Side-chain changes in a minibinder against a Clp protease subunit

The target was the ATP-dependent Clp protease proteolytic subunit from Planctomycetota.

Target sequence: MSRSKIHAGPRVPRSRPAEPKEREEDWEIVLNGELDEKSQDLAQRLMELPRRSRGTIFFDSCGGSAFVGLALASLIRLRGLKADGVVAGECSSAALLPFAACERRFVTPHSTLLFHPLRWQSEESVRLEEAAEWARHFQILENDMDALLVRFLGCPAETITRWTRPGRFVSGQELVEAGIARTVTLFDGDLWAQIGKS

Starting minibinder, 85 residues: SRPKLEMDPDESGITVSMTIDDEGRLRITATYFGPDGIETGTVPFDLDNPRPGTHEFTFRDPDRDRDYTVTITLDEDGNLTITIR

Co-folded model of the target and the binder:
């Protein structure tokens, strides 16, 4: 049975009052440049973050490999990372997946995004029949990734189809109008001052 | 070699995509994401009776004062090659 006697000295309860999270506990990382098969550093950075922790991902990426984008989005979601995504420059193509996987999404008045269909290139010439087989396979993957993007963003599928086929530059303001992101400015203090630390 | 699922645009801003249309043909689309908007060029290839040939699409970049040309070639041996210049 528990110990019930208390005779002397002040004791601090085992539970401590919740303190506001300190800023040094929130992580910040940059997802910049091309997402290629050598983007192991980005995935390793996400794996080094504590599970279910909160932080910020600043995006400035033209995209790249859709599988790299999917892997980063999967790590964000499966590790429970409470990520604030900010389009610091551009967020295009495959980079849309990890941005969409963020818990909260932010743009500036200068943010630019590019939605487009999956594209493919072989490094060497290929037979027409082989190209057709890969095109069929990639159409299935494209449909799956479009559906995933719709679900992450919480917007109508028609909006994603209109932006993605044949492709479209989308401004940060258009994301805000679609209910996908909020605006932050470069002139009203740092990110925490504008959105509040949670 | 393994095909890449997504090709990074080179400095030209041109991407290439491939789809199968309702008639079962391989459609290759070159898309230019230019400063004045998006332009496309598309060529279908019949898989049952492929016809060798060369197709070119030229896109103008007014900011760099140059043209980019996408060349899509199906040779007589059935090999498909795509270049951007």
């Amino acid at each position: 049975m528990s110990r019930s006697k208390i005779h002397a000295g002040p004791r601090v309860p085992r539970s401590r009052p919740a303190e506001p999270k300190e800023r040094e506990e929130d992580w910040e990382i940059v997802l910049n440049g091309e997402l290629d098969e050598k983007s192991q550093d980005l995935a390793q950075r996400l794996m080094e973050l504590p599970r279910r922790s909160r932080g910020t991902i600043f995006f400035d990426s033209c995209g790249g490999s859709a599988f790299v984008g999917l892997a980063l989005a999967s790590l964000i979601r499966l590790r429970g990372l409470k990520a604030d995504g900010v389009v610091a420059g551009e967020c295009s193509s495959a980079a849309l997946l990890p941005f969409a996987a963020c818990e909260r999404r932010f743009v500036t008045p200068h943010s630019t995004l590019l939605f487009h269909p999956l594209r493919w290139q072989s490094e060497e010439s290929v037979r027409l029949e082989e190209a057709a087989e890969w095109a069929r396979h990639f159409q299935i993957l494209e449909n799956d990734m479009d559906a995933l993007l719709v679900r992450f963003l919480g917007c109508p599928a028609e909006t994603i189809t209109r932006w993605t086929r044949p492709g479209r530059f989308v401004s940060g303001q258009e994301l805000v109008e679609a209910g996908i992101a909020r605006t932050v400015t470069l002139f009203d203090g740092d990110l925490w001052a504008q959105i509040g630390k949670s | 070699s393994r095909p890449k699922l997504e090709m990074d645009p080179d400095e030209s801003g041109i991407t290439v995509s491939m789809t199968i249309d309702d008639e079962g043909r391989l459609r290759i689309t070159a898309t230019y994401f230019g400063p004045d908007g998006i332009e496309t060029g598309t060529v279908p290839f019949d898989l049952d009776n492929p016809r060798p040939g060369t197709h070119e699409f030229t896109f103008r970049d007014p900011d760099r004062d140059r043209d980019y040309t996408v060349t899509i070639t199906l040779d007589e041996d059935g090999n498909l090659t795509i270049t951007i210049r």

All structures and outcomes described here were predicted computationally, and none was measured in an experiment.

The first variant, Ser1Gly with Thr15Val and Met18Leu, came out ahead of the starting design in the prediction and became the baseline. On the binder's second strand, Leu18 kept methionine's contact with target Trp120 and added Ala131 and Ala135, while Val15 reached target His116 as well as Arg119. This broader nonpolar packing may have outweighed the loss of Ser1's backbone hydrogen bond to target Glu124.

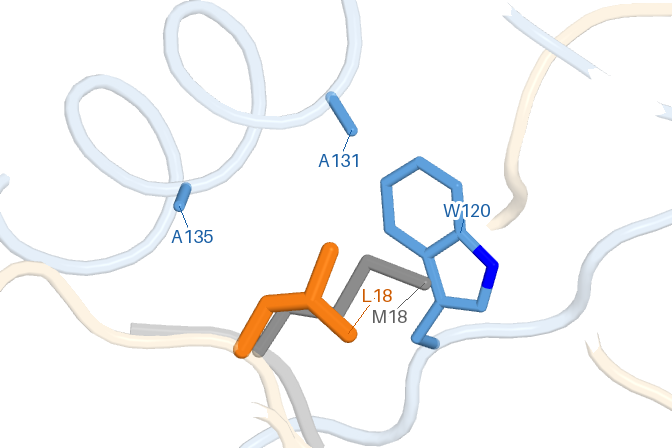
Met18Leu beside target Trp120, Ala131 and Ala135, with the old side chain gray, the new one orange and target residues blue. Only one of the repeated predictions is pictured each time, with dashes for its possible hydrogen bonds; the description keeps to bonds found in a majority of the models.

Leu18Thr with Asp46Glu greatly reduced predicted binding. No reliable complex emerged. A small polar threonine probably suited the target's Trp120 patch poorly, although the change at loop residue Asp46, which had only grazed target Leu128, was not tested separately.

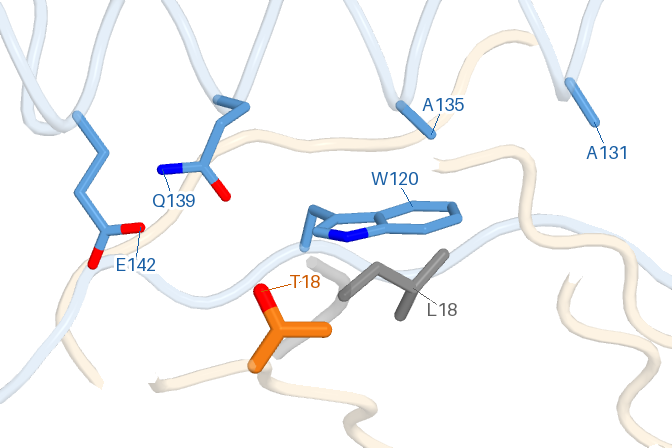
Leu18Thr with target Trp120, Ala131 and Ala135.

Leu5Pro, Asp8Leu and Thr19Lys left predicted binding essentially unchanged and were not kept. Pro5 lost contact with target Leu118. Leu8 removed a negative charge near target Glu34 but gave up a backbone hydrogen bond to His116, and Lys19 met target Gln139 near the similarly charged Arg165. Gains and losses may have cancelled.

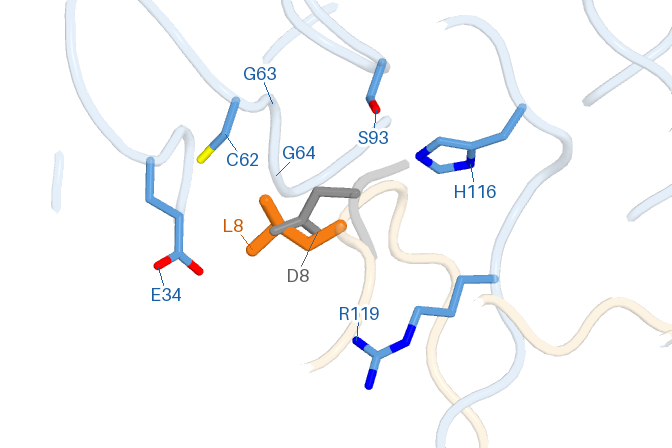
Asp8Leu with target Glu34, Gly64, His116 and Arg119.

The variant with Gly34Met and Leu80Trp fell far behind in the prediction. Position 34 stayed marginal. Trp80 kept its backbone pairing with target Val126 and added packing against Trp120, Val126, Leu128 and Ala131, but binder Ile20 and Ile38 lost target Arg136 and Arg168, respectively. The bulky ring may have disturbed the fit elsewhere.

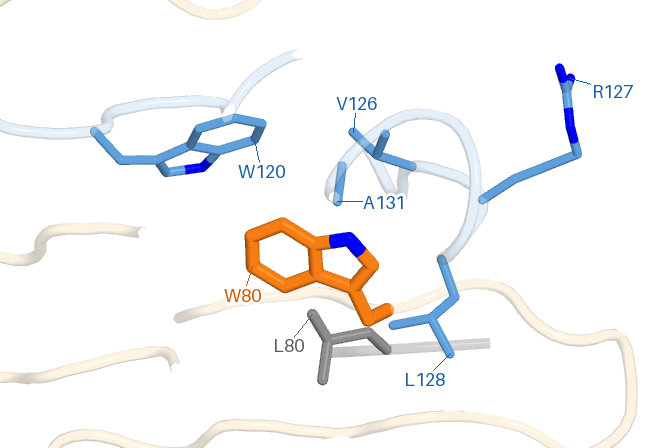
Leu80Trp with target Trp120, Val126, Leu128 and Ala131.

Asp8Thr with Phe33Glu sharply reduced predicted binding. Asp8 had made backbone hydrogen bonds to target His116 and Arg119, and Phe33, on the third strand, had covered target Leu114, His116, Gly167 and Phe169. Neither replacement held a lasting contact. A carboxylate is costly to bury and was probably ill suited to the largely nonpolar surface under Phe33.

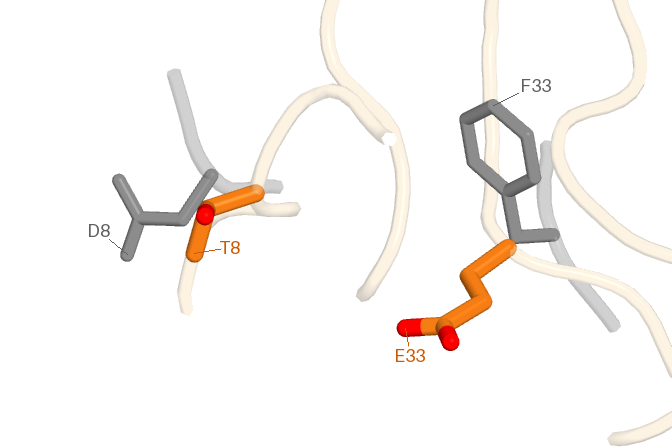
Asp8Thr and Phe33Glu, with the old binder laid onto the new pose.

Ile20Trp and Leu26Gly together came out far behind in the prediction, with no dependable pose. Ile20 had rested on target Ala132, Ala135 and Arg136, and Leu26 on Ala131 of the same helix. Tryptophan may have crowded this surface, while glycine removed a packing side chain and may have loosened its strand.

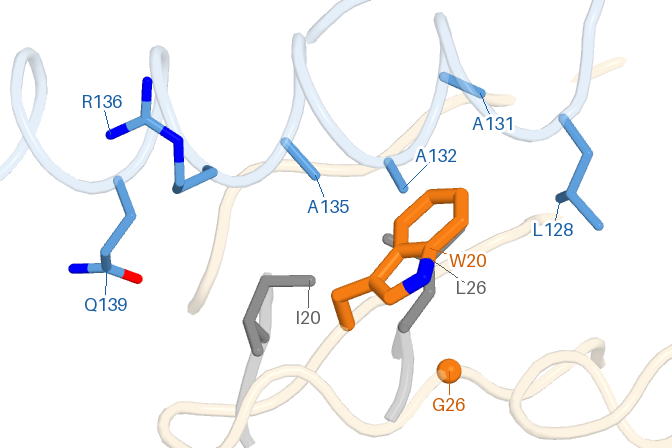
Ile20Trp and Leu26Gly with target Ala131, Ala132, Ala135 and Arg136.

With Met7Phe, Phe33Val and Leu74Ser, predicted binding was much reduced, and the binder could not be placed with confidence. Met7 had nestled among target Ala66, Ser93, Ala94 and Leu118, where a rigid ring might fit less well than a flexible chain. The other changes shrank the side chains covering target Phe169 and Leu128, so any of them could have contributed.

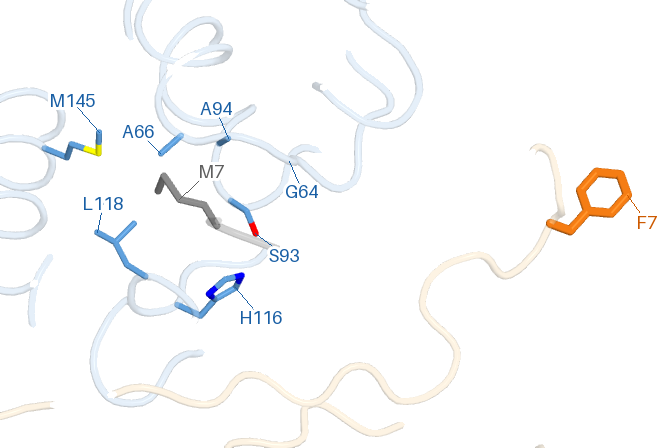
Met7Phe laid onto the earlier pose, with target Ala66, Ser93, Ala94 and Leu118.

Glu6Arg, Thr19Ile and Leu80Ala also greatly reduced predicted binding and left the pose uncertain. Glu6 had formed a salt bridge with target Arg119, which arginine could not replace. Charge need not have been the cause, however, since Ala80 also cut back a hydrophobic residue on the strand paired with target Val126.

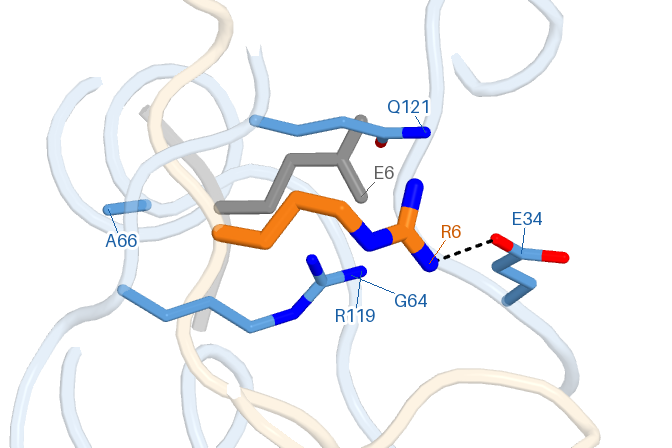
Glu6Arg with target Glu34, Arg119 and Gln121.

Ile38Leu with Phe45Met finished about level in the prediction, and the baseline stood. These fourth-strand changes gave up packing on target Arg168 and Phe169 and weakened it on Leu128, suggesting that those particular contacts mattered little.

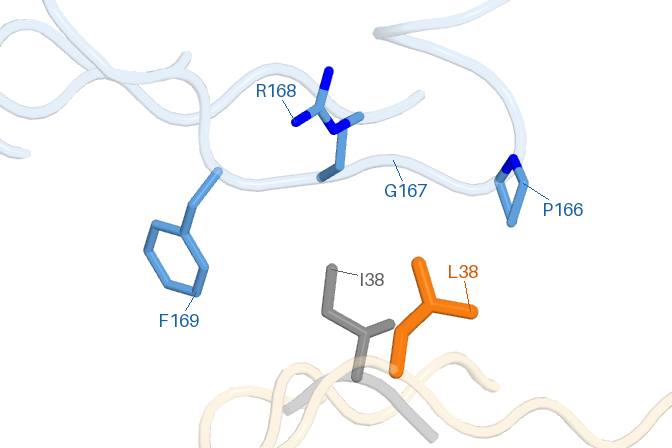
Ile38Leu with target Gly167, Arg168 and Phe169.

The combination of Lys4Ser, Met7Arg and Phe33Asn reduced predicted binding. Ser4 lost target Gln121, and Arg7 left methionine's site around target Ala66 and Leu118, plausibly because that site disfavored a charge. Asn33 touched target Pro166 and hydrogen-bonded to the Gly167 backbone, but did not reproduce the ring's broad packing.

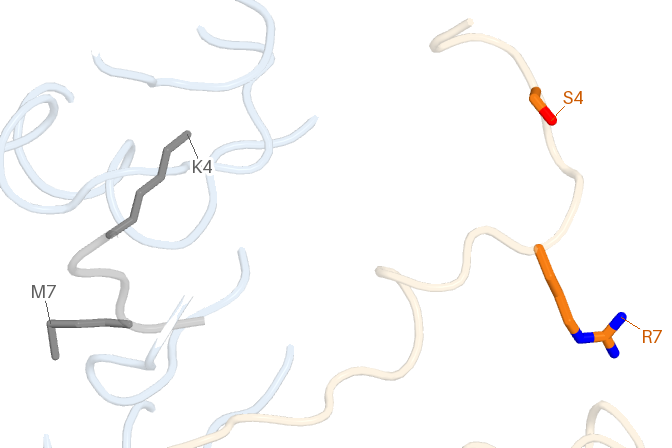
Met7Arg and Lys4Ser, with the old binder laid onto the new pose.

Val15Arg, Leu26Met and Gly34Lys put the design far behind in the prediction. Arg15 lost target His116 and brought a positive charge against Arg119, while binder Met7 lost its hold on target Gly64 and Ala66. Repulsion may have unsettled this region, outweighing Met26's added contacts with target Leu128 and Ala132.

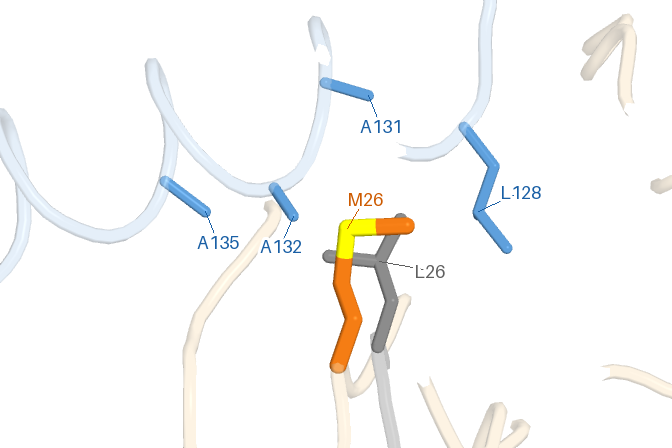
Leu26Met with target Leu128, Ala131 and Ala132.

For Asp10Gln, Leu26Trp and Leu80Ser, predicted binding dropped steeply, and no trustworthy pose was found. Asp10 had only brushed target Arg119. Likelier causes were tryptophan's bulk against target Ala131 or the loss of leucine from the strand alongside target Val126.

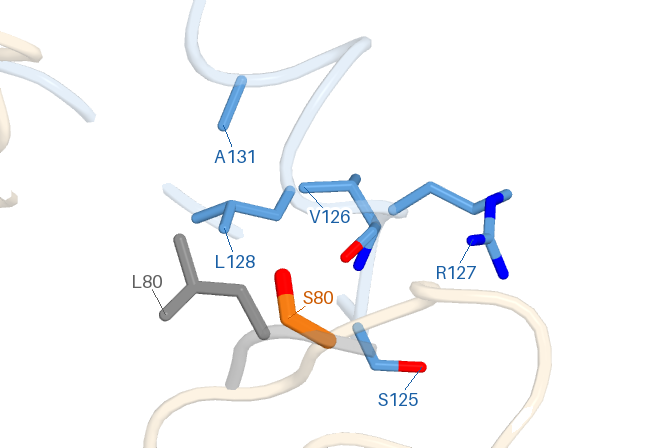
Leu80Ser laid onto the earlier pose, with target Val126, Leu128 and Ala131.

Phe33Asn with Asp77Asn came out far behind in the prediction. Asn77 preserved the backbone hydrogen bond to target Arg127, whereas Asn33 only skimmed target Pro166 and Gly167, and binder Glu6, Val15 and Ser17 all lost packing. This pointed to the missing aromatic ring as the main cause.

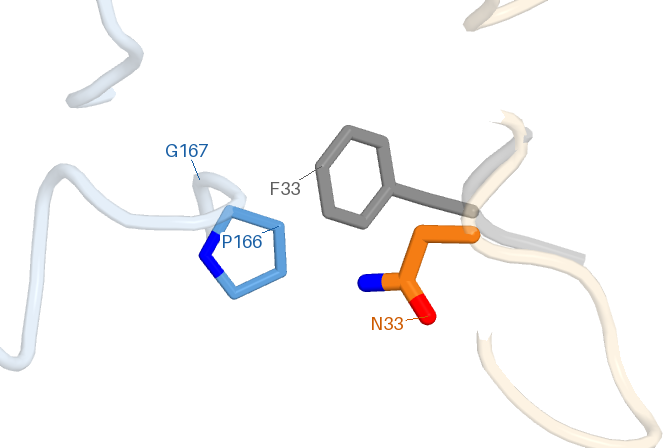
Phe33Asn with target Pro166 and Gly167, the old binder laid onto the new pose.

Combining Phe33Asn with Leu80Trp and Thr81His strongly reduced predicted binding. Without a credible pose, no new contacts could explain the result. Thr81 had scarcely met target Ser125, and the other two changes had each appeared in earlier variants that fell behind.

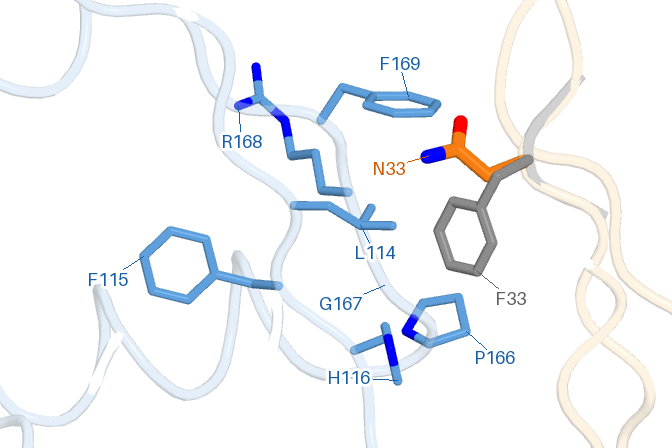
Phe33Asn laid onto the earlier pose, with target Leu114, His116, Gly167 and Phe169.

Arg2Pro with Thr19Arg improved predicted binding and became the baseline. Pro2 lay against target Trp134, as arginine had. Thr19 had hardly reached the target helix, but Arg19 packed against its Gln139, formed a salt bridge with Glu142 and hydrogen-bonded to Asn143. These contacts plausibly outweighed the nearby positive charge of target Arg165, though proline may also have helped.

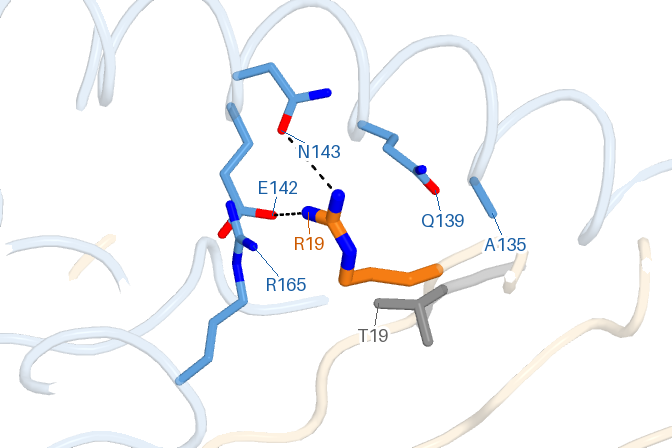
Thr19Arg with target Gln139, Glu142, Asn143 and Arg165.

Glu6Lys, Gly34Ser and Ile38Thr came out ahead of that baseline in the prediction and were carried forward. Lys6 kept its backbone pairing and packing with target Arg119, while binder Asp8 took over the salt bridge and gained contact with target Gly64. Ser34 and Thr38 touched the target only lightly. A better charge balance near target Glu34 was one possible reason, but no change was isolated.

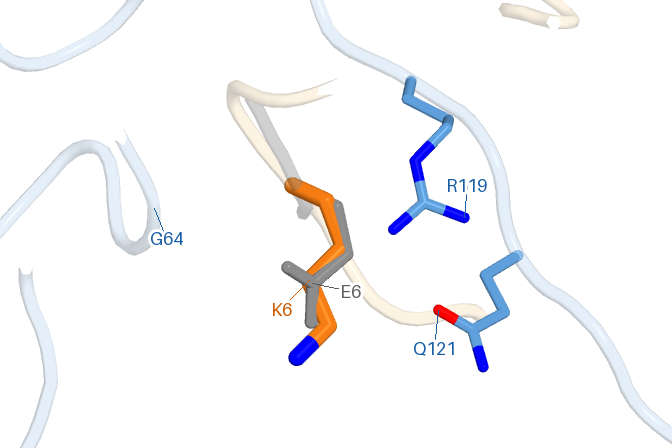
Glu6Lys with target Gly64, Arg119 and Gln121.

Pro2Trp, Thr31Met and Leu80Phe reduced predicted binding against the updated baseline. Trp2 stayed on target Trp134, Met31 packed against target Pro117 and Pro166, and Phe80 against target Val126, Leu128 and Ala131. Binder Lys6 even gained a salt bridge with target Glu34. However, binder Pro9 lost target His116 and Arg19 lost its bond to target Asn143, so the added bulk may have compromised the wider fit.

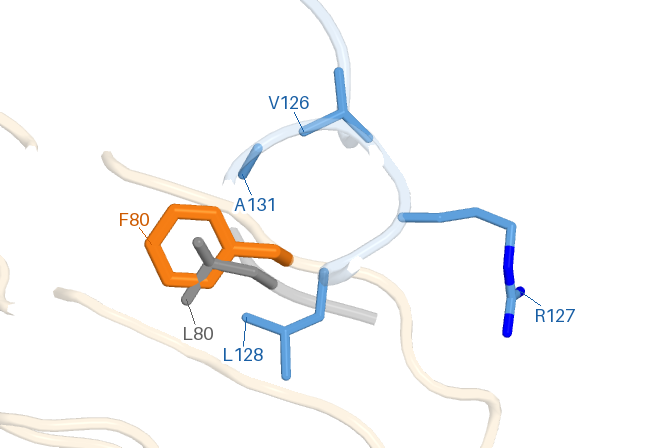
Leu80Phe with target Val126, Leu128 and Ala131.

The best design carried Ser1Gly, Arg2Pro, Glu6Lys, Thr15Val, Met18Leu, Thr19Arg, Gly34Ser and Ile38Thr. It came out far ahead of the start in the prediction, with a confidently modelled interface.

Final sequence: GPPKLKMDPDESGIVVSLRIDDEGRLRITATYFSPDGTETGTVPFDLDNPRPGTHEFTFRDPDRDRDYTVTITLDEDGNLTITIR

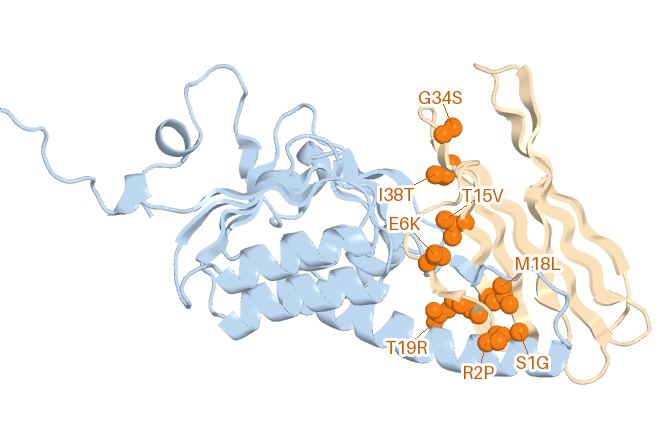
The final complex, with the target pale blue, the binder pale orange and side chains that differ from the start as orange spheres.

Overall, the predictions favored a binder that paired its backbone with target Arg119 to Gln121 through positions 4, 6 and 16, and with target Val126 and Leu128 through positions 80 and 78. Around this frame they favored well-sized nonpolar side chains: aromatic Phe33 over target Leu114 and Phe169, flexible Met7 beside target Ala66 and Leu118, and Val15 on target His116. Aliphatic Leu18, Ile20 and Leu26 covered target Trp120 and the neighboring helix. A long, positive Arg19 suited target Glu142 and Asn143, while positions 38 and 45 tolerated the changes tried.

The predictions disfavored small or polar residues at binder positions 18 and 33, arginine at 7 or 15, tryptophan at 20, and much larger or smaller replacements for Leu26 and Leu80. Extra contacts alone did not ensure better predicted binding. Because every variant combined changes, these preferences for individual positions remained inferences.